Engineer: The site on this GatB/YqeY domain-containing protein, from a Candidatus Saccharibacteria bacterium, sets methionine and leucine among lysines and an arginine. How does a minibinder cover greasy side chains while accommodating charged neighbours?

The target sequence is: MIKESIEKDLKAAMLTGDKRLVSILRSIKSAILYKEVAEGKRDTGLDETSIISVLKKEQKSREDAVDLYEKANEVERADEEQYQINVIKKYLPEEVAESRIKQLVDEAINTLDIGTPNSKDLGAIIGYVKKAEPNAEGSIIARVVNIIINS

The starting binder is: SINDIINEILRQIAKTLVDILEKYDFGGKENYKVLKVLLKTLLESHNRGALDEDLAVAAFGFYNEHKDGFTDEEREELESIMEEVVA

Predicted structure:
């Protein structure tokens, strides 16, 4: 369970005096609690899907911050955000392998009778792949399709 | 409330002990004595539901930085208290 893993890691980080890790783990624990209160689920807790959604939102927020800090040449602040992103990703499911996504794109082309794919087919192919692998990133699917189009 | 007053007194004692340990290097024997009082104070705050986690992290950081100066028996004792603080 993700919430239990975060709690365990927070206690271990406290015991070792790792202030940097304590800070990010407390932050994501607070984000989960905030969402639990907002949805009236403080007593029952969020389900795993909802916790993953909270963590992905926290990851996205920090990715946006990295982009801003890099543009402002705030290297140390960008590095701290990247560190926190890396911690959050530990609790998220693994990304779907690109080879698996390529397989599903090929299946989509055949199943949907597309023939030679083009940019108009992208939405249908993404929909097919996401139905089979909900965790597949749309940007990765689009990249795989573009590789096929240009091959 | 009286509970709020007691909790704040315990927090102030712990903060004072952290400040003392951070300012002075007494050597292993005296560091052990002060750190033990600090950890027991933090444990009392934890048991009362009012642990200041920043002070706990500071105390644990001091332990880890200086633990080579403690005996094996002292390390075992201090680590046992630390585990209770975060239980």
């Amino acid at each position: 369970m993700i919430k239990e893993s975060i709690e365990k890691d927070l206690k271990a980080a406290m015991l070792t005096g790792d202030k940097r890790l304590v800070s990010i783990l407390r932050s994501i624990k607070s984000a989960i609690l905030y969402k639990e209160v907002a949805e009236g689920k403080r007593d029952t807790g969020l389900d795993e899907t909802s916790i993953i959604s909270v963590l992905k939102k926290e990851q996205k927020s920090r990715e946006d911050a990295v982009d801003l800090y890099e543009k402002a040449n705030e290297v140390e602040r960008a590095d701290e955000e990247q560190y926190q992103i890396n911690v959050i990703k530990k609790y998220l499911p693994e990304e779907v392998a690109e080879s698996r996504i390529k397989q599903l794109v090929d299946e989509a082309i055949n199943t949907l009778d597309i023939g030679t794919p083009n940019s108009k087919d992208l939405g249908a192919i993404i929909g097919y792949v996401k139905k089979a692998e909900p965790n597949a990133e749309g940007s990765i699917i689009a990249r795989v399709v573009n590789i096929i189009i240009n091959s | 409330s009286i509970n709020d007053i007691i909790n704040e007194i315990l927090r102030q004692i712990a903060k004072t002990l952290v400040d003392i340990l951070e300012k002075y290097d007494f050597g292993g024997k005296e560091n052990y004595k002060v750190l033990k009082v600090l950890l027991k104070t933090l444990l009392e705050s934890h048991n009362r539901g009012a642990l200041d986690e920043d002070l706990a992290v500071a105390a644990f950081g001091f332990y880890n930085e200086h633990k080579d100066g403690f005996t094996d028996e002292e390390r075992e004792e201090l680590e046992s208290i630390m585990e209770e603080v975060v239980a």

Analyst: It lays its third and fourth helices against the target's M14 and L15, with acidic side chains facing the target's R26. All structures and binding effects here are computed predictions, and none is an experimental finding.

Engineer: Take the binder mutations E53W and N64S. E53 rests on the target's M14 and forms a salt bridge with R26. N64 lies against the target's T16 and hydrogen-bonds to the backbone of L15 and T16.

Analyst: The pair is predicted to be damaging, and no reliable binding arrangement emerges. Tryptophan cannot keep the salt bridge, and serine may be too short to reach the backbone, so either could be responsible.

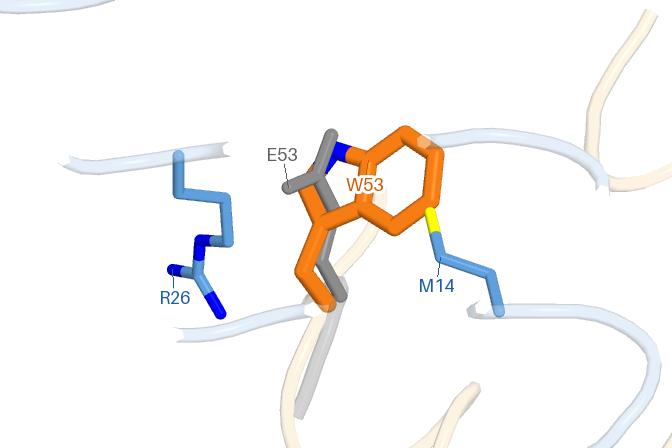
E53W near target M14 and R26, overlaid on the earlier pose, with the old side chain gray, the new one orange and target residues blue. The close-ups each come from a single predicted structure, whose polar contacts are dashed; some don't hold up in repeat predictions, and the text doesn't count them.

Engineer: What about A56S, F60M, E83K and V86Y? A56 grazes the target's M14 and E83 grazes L15. F60 covers both, while V86 sits against those two and K11.

Analyst: Predicted affinity falls sharply, with no dependable pose. Tyrosine may crowd the space that valine fills, but four simultaneous mutations leave the cause open.

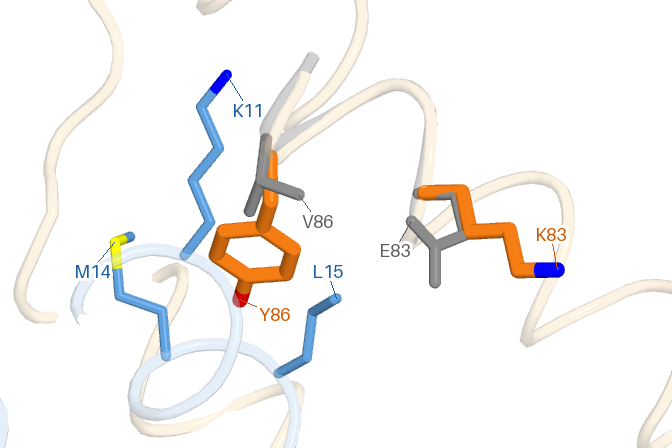
V86Y and E83K overlaid on the earlier pose, beside target K11, M14 and L15.

Engineer: And F26M, at a binder loop position with no lasting target contact?

Analyst: It is predicted to be tolerated. Methionine stays clear of the target too, which probably explains the indifference. The starting sequence remains the working design.

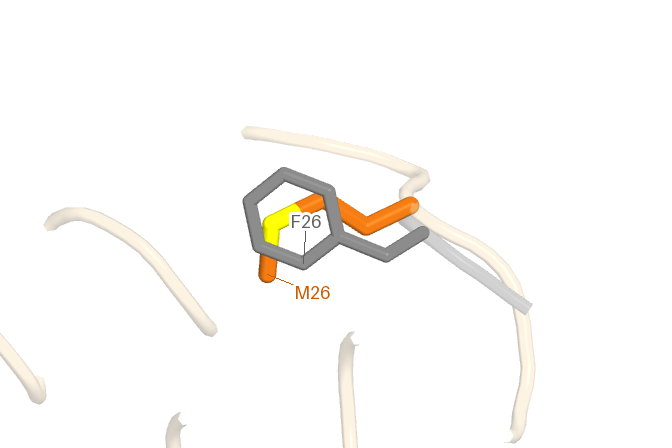
F26M, with no target residue near enough to draw.

Engineer: Suppose D54Y replaces a salt bridge to the target's R26, while F60M changes the ring covering M14 and L15.

Analyst: Predicted affinity holds about level, and neither mutation is kept. Y54 lies against the target's S23 and R26, and M60 preserves the hydrophobic contacts. Salt bridges appear from binder E22 to target K19 and from binder E53 to target K29, perhaps offsetting the missing one.

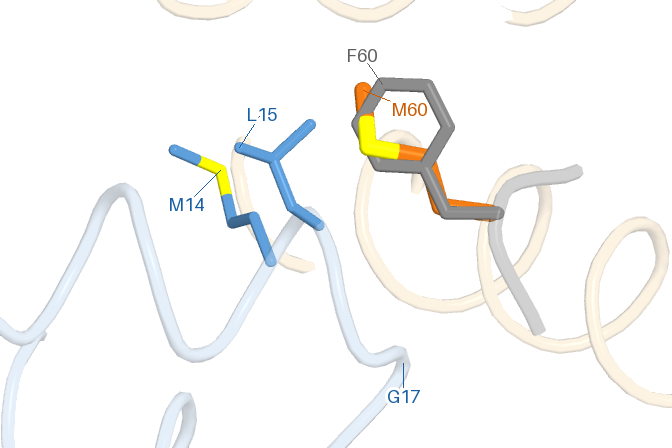
F60M beside target M14, L15 and G17.

Engineer: How does N64H fare alone? The asparagine touches the target's T16 and bonds to the backbone of L15 and T16.

Analyst: It brings a predicted gain and becomes the working design. Histidine hydrogen-bonds to the target backbone at M14, L15 and G17 and rests on T16 and G17. A flat, polar ring plausibly suits this spot, where a helix gives way to a loop and exposes its backbone. Binder E53 also pairs with target K29, though it approaches the like-charged E7.

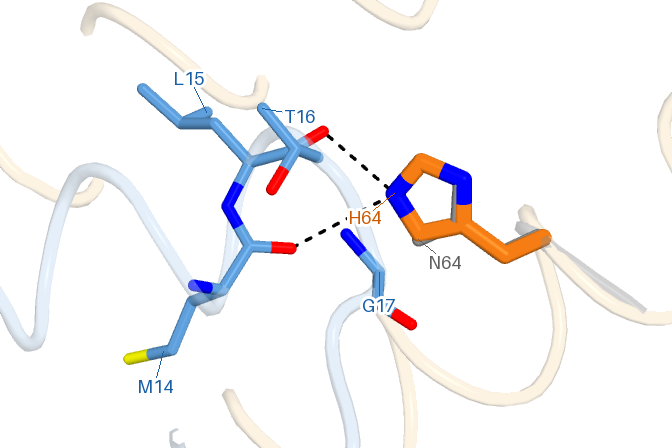
N64H with target M14, L15, T16 and G17, the old binder overlaid on the new pose.

Engineer: On that background, consider F60Y and E83Q. F60 covers the target's M14 and L15, and E83 now leans on L15.

Analyst: There is no appreciable predicted change, so the working design stands. Tyrosine keeps both contacts, while glutamine only brushes L15. The added hydroxyl seems to find room here without contributing much.

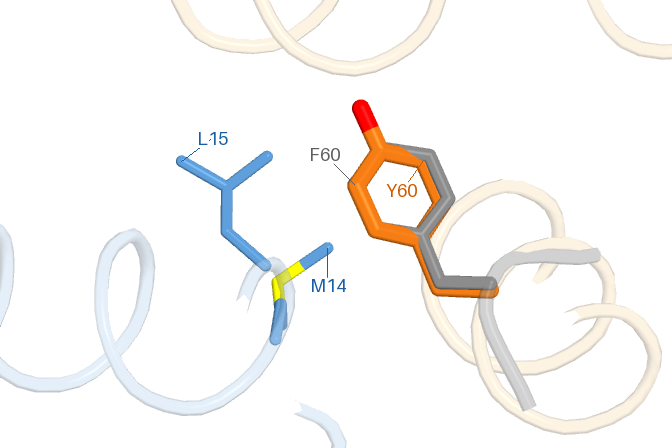
F60Y beside target M14 and L15.

Engineer: Then D54Y, V57M, H64Y and A87Q? D54 pairs with the target's R26, and V57 meets M14, V22 and R26. H64 holds the backbone around G17, and A87 skims K11.

Analyst: The predicted loss is large, and the binder finds no trustworthy placement. D54Y appears earlier in a tolerated pair, so suspicion leans toward the others. Methionine could overfill the valine's space, or tyrosine could fit poorly against the backbone.

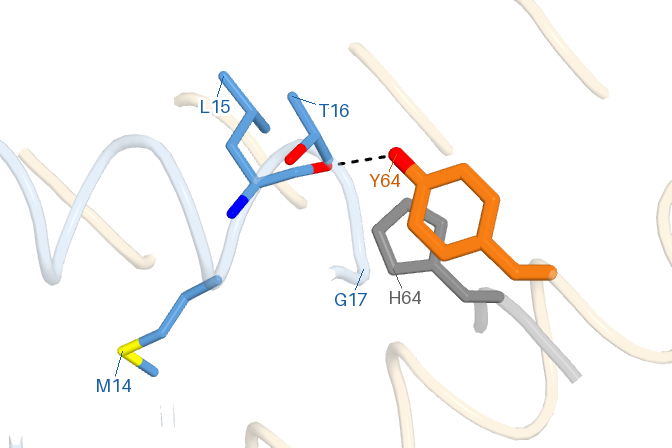
H64Y near target M14, L15, T16 and G17.

Engineer: What does V86E do by itself? The valine presses against the target's K11 and L15, with a backbone hydrogen bond to K11.

Analyst: It is predicted to be severely damaging, leaving no convincing complex. Glutamate might look like a partner for lysine, but much of a lysine side chain is hydrocarbon. The likely cost is putting a charge against that stem and L15, where a compact nonpolar group fits.

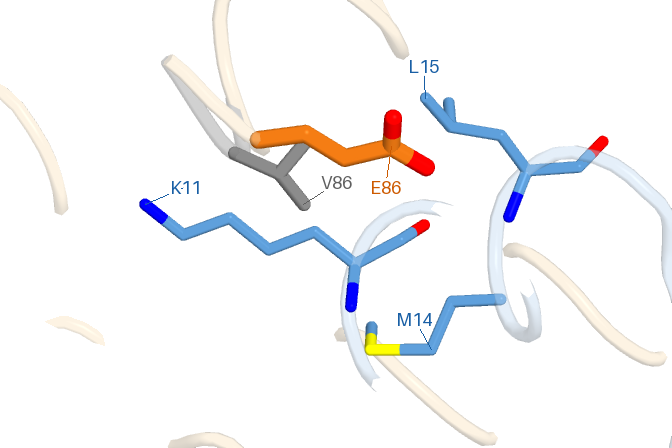
V86E overlaid on the earlier pose, beside target K11, M14 and L15.

Engineer: How about D25P with D54G? D25 is in a binder loop without a regular target contact, and D54 makes the salt bridge to R26.

Analyst: Predicted affinity rises, and both mutations enter the working design. P25 stays off the target and G54 hardly reaches R26, so the contacts do not explain the gain. Proline might stiffen the loop, but its effect is not isolated. The D54 salt bridge appears dispensable.

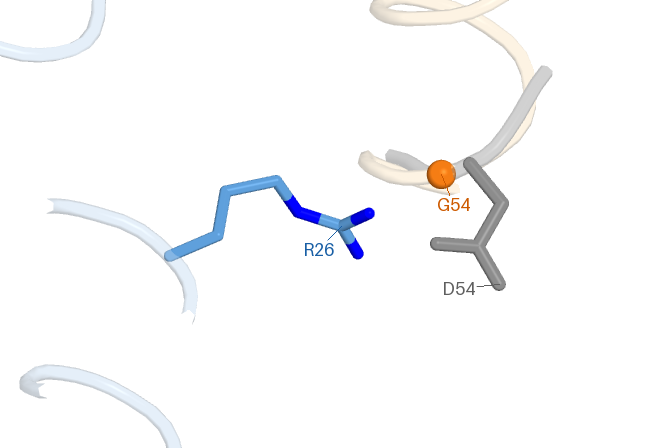
D54G beside target R26.

Engineer: Take F60W, E65Y, M82F and E83K together. F60 covers the target's M14 and L15, E65 forms a salt bridge with K19, and M82 and E83 just brush L15.

Analyst: That gives a steep predicted loss and no credible pose. Three larger aromatic side chains may keep the helices from seating, and the E65 charge pair is removed as well. None of these is carried forward.

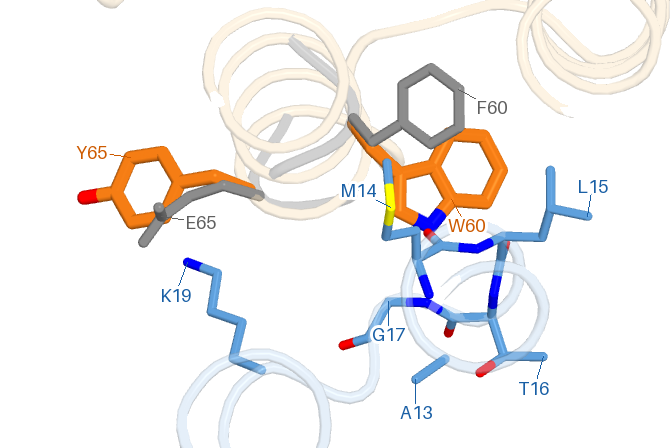
F60W and E65Y overlaid on the earlier pose, with target residues including M14, L15 and K19.

Engineer: What of G28A, G61Q, H64F and E83K? Binder G28 has no persistent contact, while G61 and E83 graze the target's K19 and L15, respectively. H64 bonds to the backbone and lies on T16 and G17.

Analyst: The set is predicted to be advantageous and becomes the working design. F64 gives up the hydrogen bonds but covers the target's L15, T16 and G17. Q61 reaches K19, K83 rests on L15, and A28 stays away. V86 adds M14, while F60 leaves L15. Broader packing may explain the gain, though no single mutation can claim it.

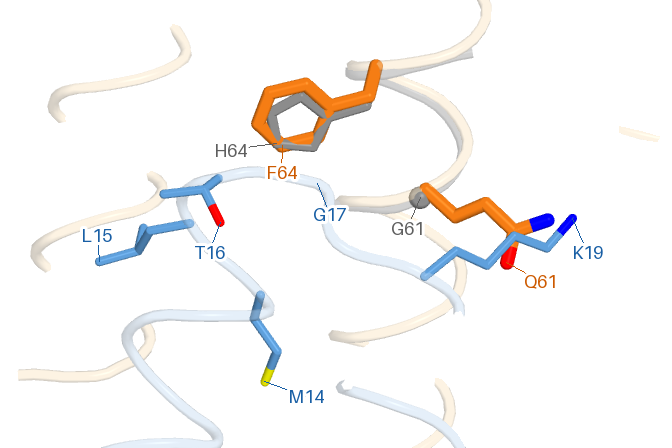
H64F and G61Q beside target M14, L15, T16, G17 and K19.

Engineer: Consider V57L, K83Q, V86A and A87L. V57 sits on the target's M14 and V22, and K83 on L15. V86 contacts K11, M14 and L15, and A87 is at the fringe of K11.

Analyst: Predicted affinity drops a long way, with no well-defined pose. Alanine may leave a gap at 86 and leucine may crowd 57, although these mutations are not separated from the rest.

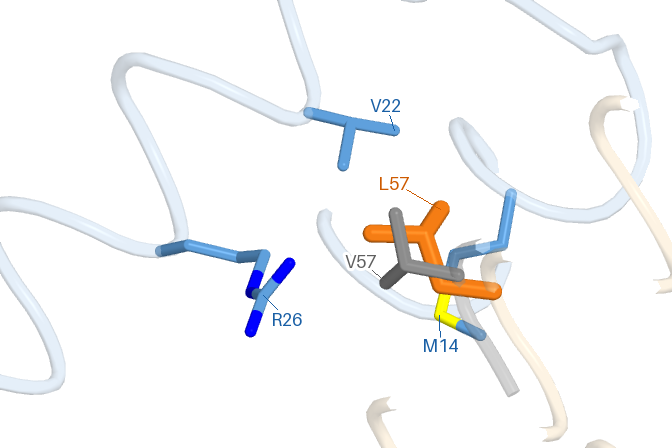
V57L near target M14, V22 and R26.

Engineer: And F60Y with A87I? F60 now touches only the target's M14, and A87 skims K11.

Analyst: The pair is predicted to be heavily damaging, and no reliable complex forms. Since F60Y is tolerated in an earlier design, the branched isoleucine is a suspect. The surroundings of position 60 have changed too, however, so tyrosine is not cleared.

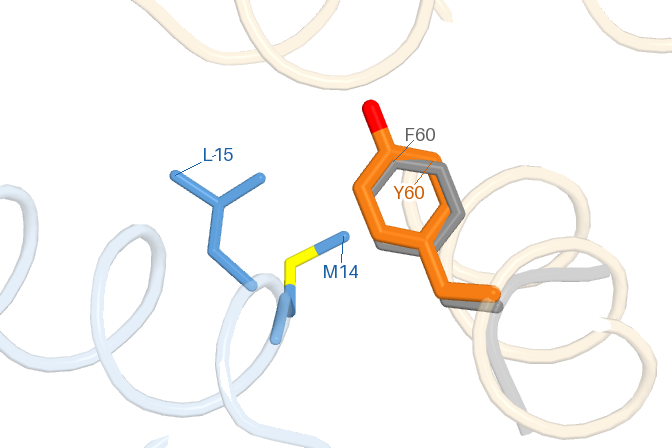
F60Y near target M14 and L15.

Engineer: What if A56L and A87R enlarge two alanines that only graze the target's M14 and K11, respectively?

Analyst: The result is a predicted loss. L56 does settle on M14, while R87 still scarcely meets K11. Binder F60 regains L15, but V86 loses M14. Leucine may merely redistribute the packing, and arginine near lysine may add repulsion.

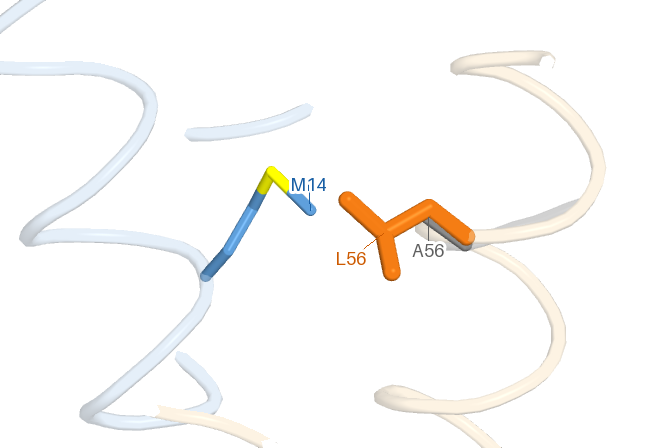
A56L beside target M14.

Engineer: Take T16I, Q61E, F64H and G69S. The binder's own T16 and G69 have no sustained target contact. Q61 lies on the target's K19, and F64 on its L15, T16 and G17.

Analyst: Together they are predicted to be tolerated, leaving the working design as it is. H64 restores the backbone hydrogen bonds, E61 touches K19 without a salt bridge, and I16 and S69 stay clear. This suggests that either ring can serve at 64, one through hydrogen bonding and the other through wider packing.

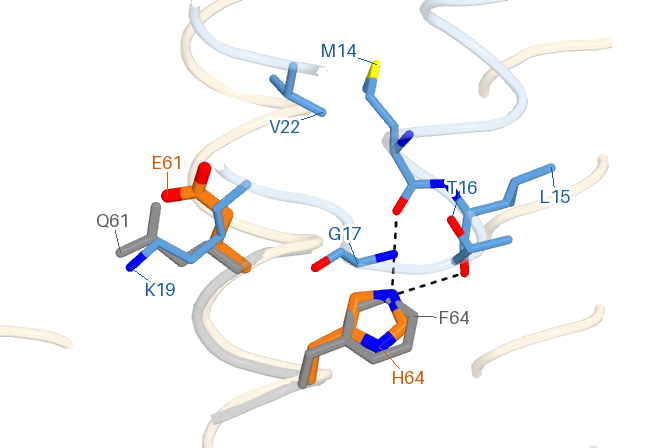
F64H and Q61E with target residues including L15, T16, G17 and K19.

Engineer: How do Q61K and F64L fare, replacing that same glutamine on the target's K19 and ring across L15, T16 and G17?

Analyst: A large predicted loss follows. L64 reaches only the target's T16, K61 lies against G17 and the like-charged K19, and binder K83 slips off L15. A new salt bridge from binder D52 to target R26 does not make up for it. Reduced coverage and charge repulsion are both plausible causes.

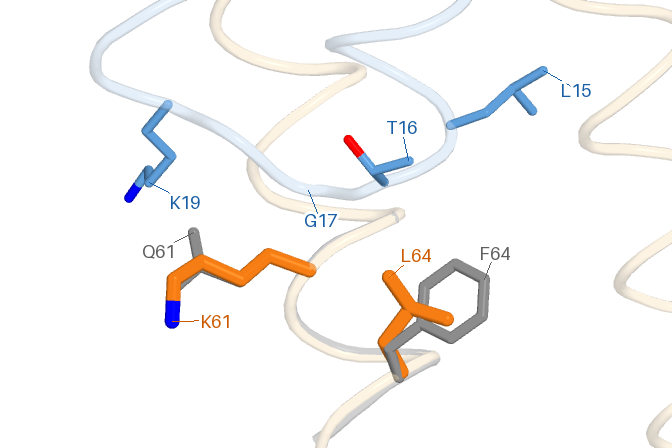
F64L and Q61K with target L15, T16, G17 and K19, the old binder overlaid on the new pose.

Engineer: Which design is best overall?

Analyst: The one carrying D25P, G28A, D54G, G61Q, N64F and E83K relative to the start. Its predicted affinity is far higher, and its interface is modelled with confidence.

Its sequence is: SINDIINEILRQIAKTLVDILEKYPFGAKENYKVLKVLLKTLLESHNRGALDEGLAVAAFQFYFEHKDGFTDEEREELESIMKEVVA

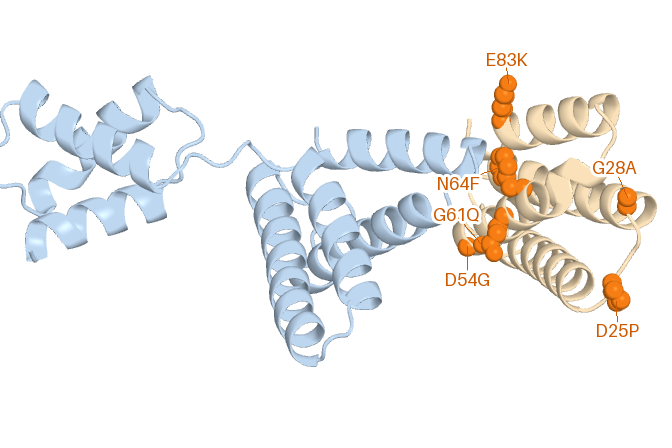
The whole final complex, with the target pale blue, the binder pale orange and side chains that differ from the start as orange spheres.

Engineer: So what does this target want from a binder?

Analyst: The predictions favor a closely fitted nonpolar surface over the target's M14 and L15, built from binder V57, F60 and V86. The clearest evidence is at 86, where glutamate alone is very damaging. Position 60 accepts methionine or tyrosine in some backgrounds. At 64, they favor a flat ring, histidine or phenylalanine, against the target's T16 and G17.

Around that core, binder E53 pairs with target R26 and K29, Q61 lies along K19, and K83 rests on L15, while position 54 needs no acid. The predictions argue against a charge at 86 and, less certainly because those mutations come in groups, against extra bulk at 57 or 87, tryptophan at 53 or 60, and lysine at 61 combined with leucine at 64.